# Side-chain swaps in a minibinder against a SET domain-containing protein

The target was a SET domain-containing protein from Cyanophyceae.

Target sequence: MQVTVQITKVKDFAEIRECPTTGSKSLHATAEFMPGQFIHNFGPKEVLDRPNYLSVQISDHQHIMLDPEFLQYINHSCDPNVCFDTKNMVVRALRKIEIGEEFTFFYPSTEWSMDRGFDCMCGSENCLEYIQGAAHLPLEVLKNYQLSEYIEQKLAISPRHI

Starting binder sequence: VNNKYLTKEQFKELLRLLVEVFESGMYRDDKEIAGRAAKELHEKFGISREQKIKAFKFLMEVYENPELFKEVKKEVKQ

Modelled complex:
């Protein structure tokens, strides 16, 4: 079945793709990026005391809506190609990103414990299968990911089980 | 095989969960919606991993077919 995707270009390096059936959005590269490369800065458009499905967590009680807004459409992968560096407020490439590739980040890299998790079906052999934030993952798994400053600090002070 | 698919009751609930999770507005990605619906079905009925994967794949097919999605929404809301 062919679905006509709606495309909105944002900046000279990305485009939003929207499923006309559901309205679900994803952000895709229109330029190449190399490992470690700066992609874009972000700032808080709004600071919330509770998360929503678009916010990024920066502390126990602070969740931000992003400026620019299109960065909020970067979806989850267990094999991500970008990270949100919330200390420096920048998005960086984790590996080479080709034109057309979806930008993805690892949700537990910023989110401690999500109210509703989901089963991840990304298809990788190392897929974590269930995503609900860093609090629900073993440290041996988390050490393989680039984590936000908040998550690193939270891990350092929190009891863990593996 | 573990029935290979779902019982009639489980399948009806899967469709209901798809619509409920979709309409909740709590997830940004179709894969997350389908994954959550499959997880909730597992929690309710104890379905196997194989059944959960098949449920997920079916829900992704529903999203890829606008006419099927319309029919599912109509049936669930009856």
């Amino acid at each position: 079945m062919q679905v006509t995707v709606q495309i909105t270009k944002v900046k000279d390096f990305a485009e939003i793709r929207e499923c006309p059936t559901t309205g679900s959005k994803s952000l895709h590269a229109t330029a190449e990026f190399m490992p470690g490369q700066f992609i874009h800065n972000f700032g808080p458009k709004e600071v919330l005391d509770r998360p929503n499905y678009l916010s990024v967590q920066i502390s126990d009680h602070q969740h931000i809506m992003l400026d620019p807004e299109f960065l909020q459409y970067i979806n989850h992968s267990c094999d991500p190609n970008v990270c949100f560096d919330t200390k420096n407020m920048v998005v960086r490439a984790l590996r080479k990103i080709e034109i057309g590739e979806e930008f993805t980040f690892f949700y537990p890299s910023t989110e401690w414990s999500m109210d509703r998790g989901f089963d991840c079906m990304c298809g990788s052999e190392n897929c974590l299968e269930y995503i609900q934030g860093a609090a629900h993952l073993p440290l041996e798994v988390l050490k393989n990911y680039q984590l936000s400053e908040y998550i690193e600090q939270k891990l350092a002070i929190s009891p863990r089980h593996i | 095989v573990n029935n290979k698919y779902l019982t009639k009751e489980q399948f009806k609930e899967l469709l209901r969960l798809l619509v409920e999770v979709f309409e909740s507005g709590m997830y940004r990605d179709d894969k997350e919606i389908a994954g959550r619906a499959a997880k909730e079905l597992h929690e309710k009925f104890g379905i196997s991993r194989e059944q959960k994967i098949k449920a997920f794949k079916f829900l992704m097919e529903v999203y890829e077919n606008p006419e099927l999605f319309k029919e599912v929404k109509k049936e669930v809301k009856q």

All structures and changes in binding described here were predicted by computation, and none was measured.

## Candidate 1: R28Y

R28Y replaced an arginine in a binder loop with tyrosine. The starting design could not be placed reliably on the target, so the arginine's contacts were unknown.

The swap appeared detrimental to predicted binding. This candidate's position was also uncertain, leaving no contacts to explain the result, and R28 stayed.

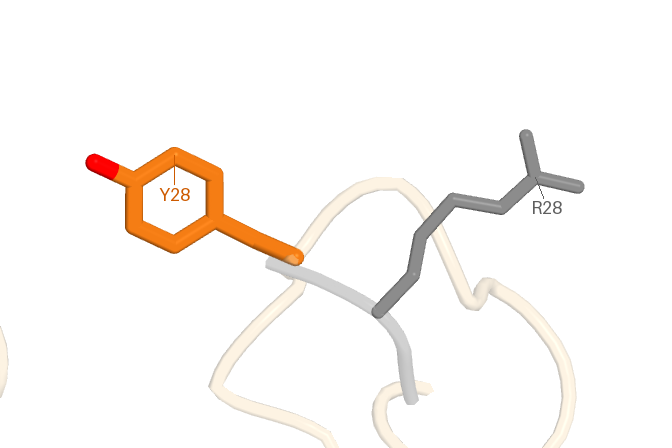
R28Y, with the old binder overlaid on the new pose, the old side chain gray and the new one orange; target residues, otherwise blue, are too distant to be drawn. Throughout, dashed lines are the polar contacts of just the one model drawn; some don't hold up in repeat predictions, and the text doesn't count them.

## Candidate 2: E32S

E32S exchanged a glutamate in the binder's second helix, its partners unknown, for a small, neutral serine.

With E32S, the binder was expected to bind less tightly. No trustworthy pose emerged to show whether length or charge mattered, and the swap was dropped.

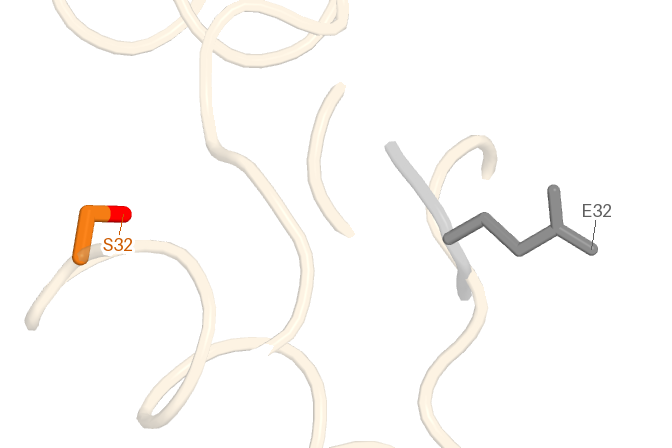
E32S, with the old binder overlaid on the new pose and no target residue near enough to draw.

## Candidate 3: F22L + F69D

F22L + F69D removed aromatic rings from the binder's first and fourth helices. Neither phenylalanine had contacts that could be assigned.

This candidate was predicted to bind less avidly than the starting design and was set aside. Its placement remained unclear, and the effects of the smaller leucine and the charged aspartate could not be separated.

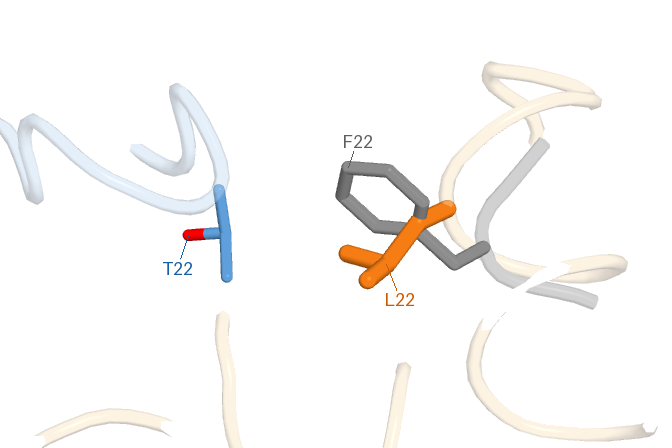
F22L beside target T22.

## Candidate 4: F56I

F56I put a branched isoleucine in the binder's third helix, replacing a phenylalanine whose partners were likewise unresolved.

Against the starting design, F56I likely lost on modelled binding. The flat ring may have fitted better, but there was no dependable pose to support that idea. F56 stayed.

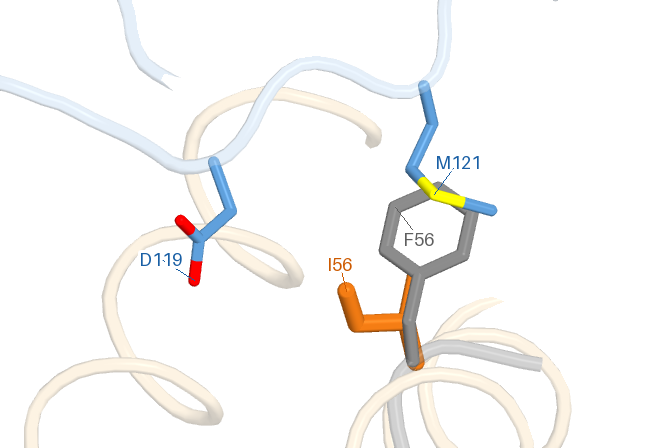
F56I with target D119 and M121.

## Candidate 5: A38I

A38I enlarged an alanine in the binder's second helix, again with no known contacts.

Introduced into the starting design, the swap boosted predicted binding. The binder now had a credible pose, with I38 just grazing target D119. So little contact hardly explained the gain; perhaps the added bulk steadied the binder itself. This became the best design so far.

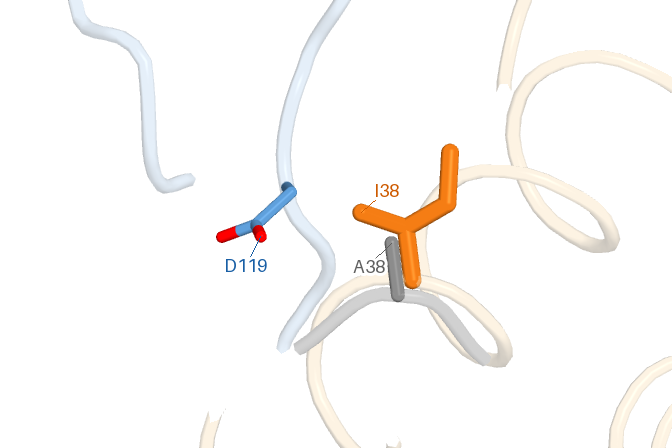
A38I beside target D119.

## Candidate 6: K39R

K39R kept a positive charge in the binder's second helix, where lysine rested against target Y130.

The swap appeared beneficial to computed binding and was carried forward. R39 still touched target Y130, but also lay against target D119 and formed a salt bridge with it. Arginine's longer reach and broad guanidinium group probably engaged a carboxylate that lysine had missed.

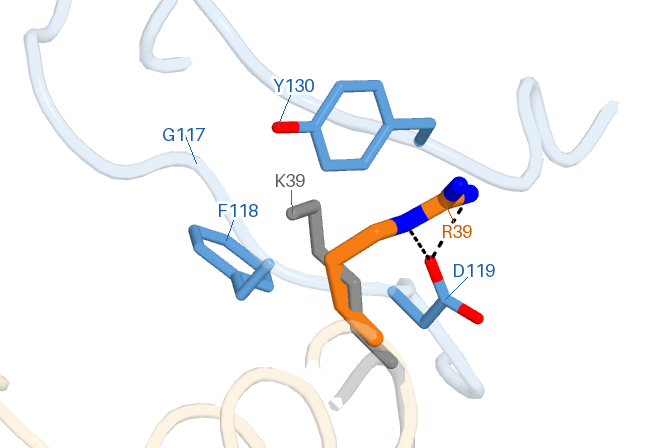
K39R with target G117, F118, D119 and Y130.

## Candidate 7: R39L

R39L put leucine in place of that arginine, which touched target Y130 and paired with target D119.

With R39L, the binder was expected to bind far less tightly. Leucine touched both residues but could not form the salt bridge, suggesting that contact alone was insufficient here. Elsewhere, binder D30 lost a hydrogen bond to target S24, while binder Y27 gained one to target R116. R39 stayed.

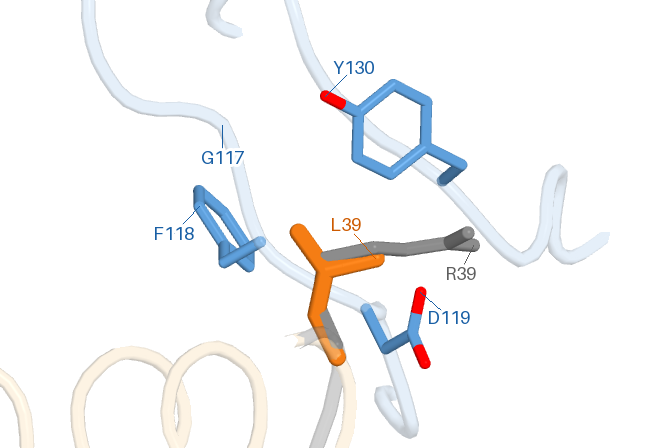
R39L with target G117, F118, D119 and Y130.

## Candidate 8: F22V + I53W

F22V + I53W altered the binder's first and third helices. F22 had leaned on target T22, while I53 only brushed target M121.

This candidate was predicted to bind more avidly than the best design so far, and both swaps were kept. V22 preserved the contact with target T22, which binder I33 now also reached, and W53 settled against target M121. A broad indole ring suits methionine's flexible, nonpolar side chain, but neither swap was tested alone, so neither could take the credit.

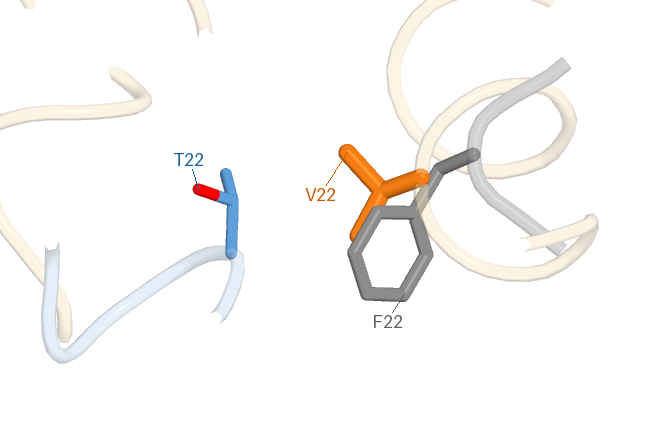
F22V beside target T22.

## Candidate 9: E43M

E43M replaced a glutamate in the binder's second helix that had no lasting contact with the target.

Against the best design so far, E43M likely tied on predicted binding. Methionine found no steady partner either, which probably explained the tie despite some rearranged contacts elsewhere. E43 stayed.

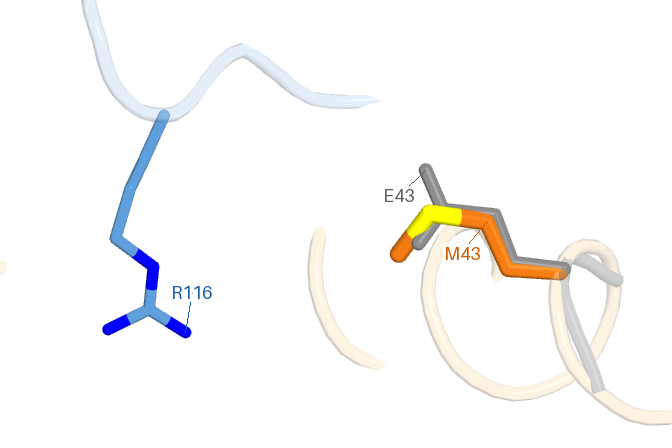
E43M with target R116.

## Candidate 10: D29V

D29V placed valine in the binder loop. The aspartate had hydrogen-bonded to target N75 but sat near the negative charge of target E102.

The swap strengthened modelled binding and was carried forward. V29 nestled against target Y73 and N75, and the pose shifted. Binder D30 gained a main-chain hydrogen bond with target K25, while binder R28 lost its bonds to the backbone of target Y53 and L54. Less charge repulsion and a new nonpolar contact plausibly outweighed the lost hydrogen bonds.

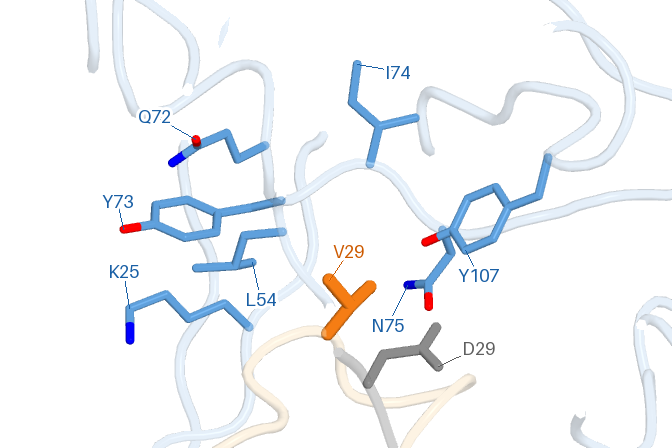
D29V among target residues including K25, L54, Y73 and N75.

## Candidate 11: R36Q

R36Q removed a charge from the binder's second helix. The arginine lay against target R116, despite their like charges, and hydrogen-bonded to the backbone of target G117.

The swap appeared highly detrimental to predicted binding. Glutamine only skimmed target Y53, G117 and F118, and binder D30 lost its bonds to target K25 and N75. Arginine's reach and backbone bond were probably worth more than any relief from repulsion, and R36 stayed.

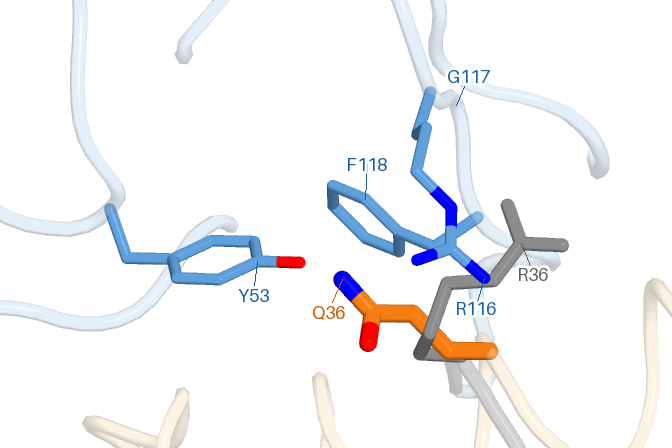
R36Q with target Y53, R116, G117 and F118.

## Candidate 12: R28K

R28K preserved a positive charge in the binder loop. The arginine touched target L54 and shared a main-chain hydrogen bond with the similarly charged target K25.

With R28K, the binder was expected to bind much less tightly. Lysine met target Y53, L54 and Y73 and bonded to the backbone of target Q72 and I74. However, the pose moved, and binder residues 28 and 30 lost their main-chain bonds with target K25. That pairing may have mattered more than the new contacts. R28 was retained.

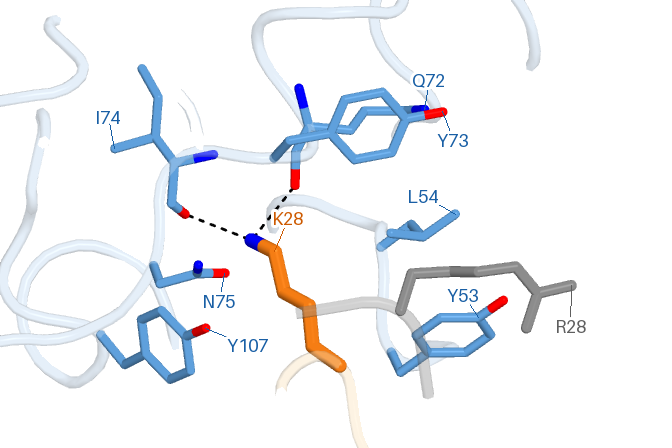
R28K among target residues including Y53, L54, Q72, Y73 and I74.

## Candidate 13: R39K + F69Y

R39K + F69Y restored lysine in the binder's second helix and added a hydroxyl in its fourth. R39 had contacted target F118 and Y130 and formed the salt bridge with target D119; F69 had rested on target T21 and T22.

This candidate was predicted to bind far less avidly than the best design so far and was dropped. It could no longer be positioned reliably. Candidate 6 suggested that losing arginine contributed, but tyrosine's share remained unknown.

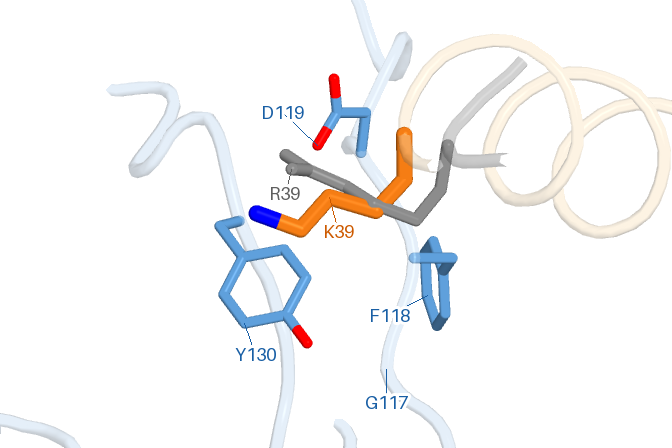
R39K with target G117, F118, D119 and Y130.

## Candidate 14: Y63W

Y63W enlarged an aromatic side chain in the binder's third helix that lay across target C19, T22 and S24.

Against the best design so far, Y63W likely tied on computed binding. Tryptophan touched the same residues, suggesting that tyrosine already covered this patch adequately. Y63 stayed.

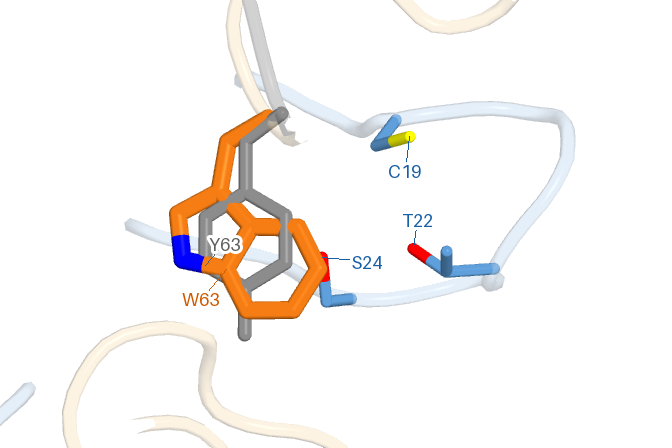
Y63W with target C19, T22 and S24.

## Candidate 15: I33K

I33K introduced a charge into the binder's second helix, where isoleucine sat against target S24.

The swap severely impaired predicted binding and was not kept. Lysine hydrogen-bonded to target S24, but the pose shifted, separating binder V29 from target Y73 and breaking the main-chain bond between binder D30 and target K25. A long, charged side chain probably fitted this spot less well than a compact, nonpolar one.

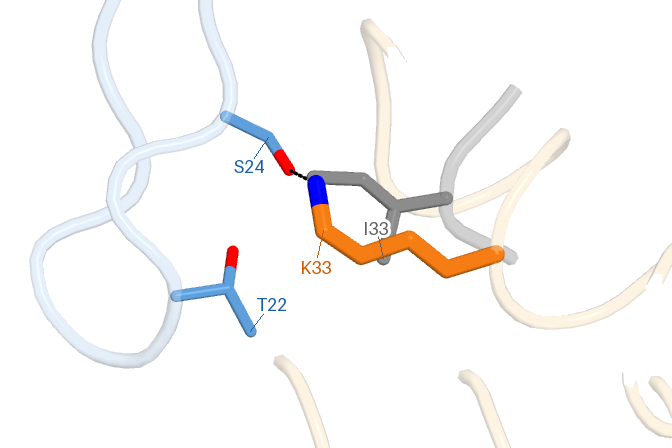
I33K with target T22 and S24.

## Candidate 16: E40F + E67Y

E40F + E67Y replaced two binder glutamates with aromatic residues. E40, in the second helix, formed a salt bridge with target R116. E67, in the fourth, touched target Q2 and V3 and hydrogen-bonded to the latter's backbone.

The pair appeared strongly detrimental to modelled binding and was discarded. No reliable pose remained. Losing the glutamates' polar interactions was a plausible cause, though neither swap could be singled out.

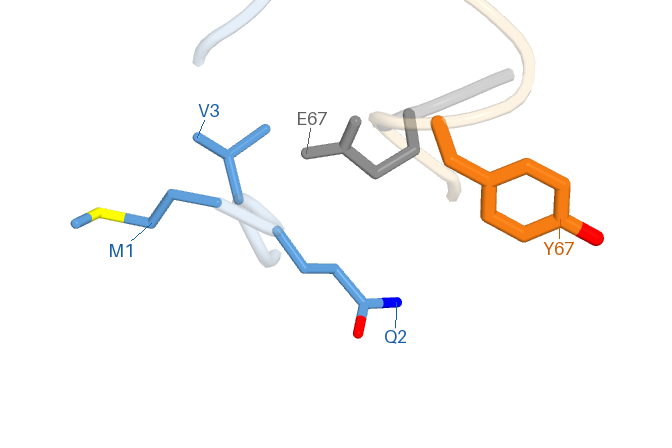
E67Y with target M1, Q2 and V3, the candidate overlaid on the earlier design's pose.

## What the predictions favored

The best design overall was candidate 10, carrying F22V + D29V + A38I + K39R + I53W. It had a well-defined modelled interface and was predicted to bind far better than the start.

Final binder sequence: VNNKYLTKEQFKELLRLLVEVVESGMYRVDKEIAGRAIRELHEKFGISREQKWKAFKFLMEVYENPELFKEVKKEVKQ

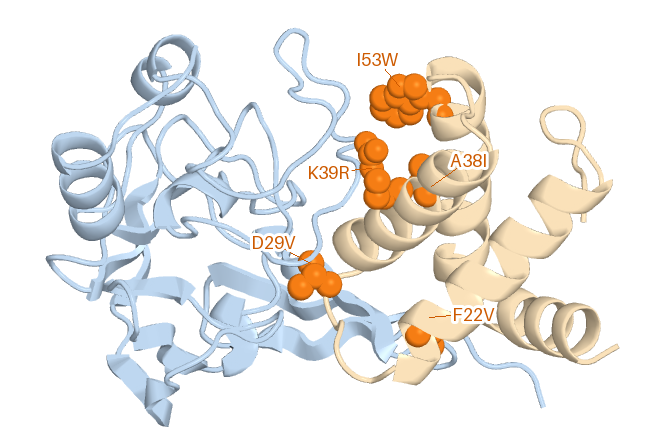
The whole final complex, with the target pale blue, the binder pale orange and side chains that differ from the start as orange spheres.

Along target residues 116 to 121, the predictions favored arginine at binder positions 36 and 39, reaching the target's G117 backbone and D119 carboxylate, and isoleucine over alanine at 38. Binder E40 and K52 added salt bridges, while the aromatic W53 and F56 covered target M121. W53 was favored only as tested, together with V22.

In and beside the binder loop, they favored arginine at 28 and branched, nonpolar side chains at 29 and 33, with the backbone paired to target K25. Target C19, T22 and S24 accepted either tyrosine or tryptophan at binder position 63.

The predictions argued against shortening those arginines, placing an acid at binder position 29 near target E102, putting lysine at binder position 33, or replacing binder E40 and E67 together with aromatics. Keeping a charge or adding a hydrogen bond was not enough when the swap displaced the contacts around it.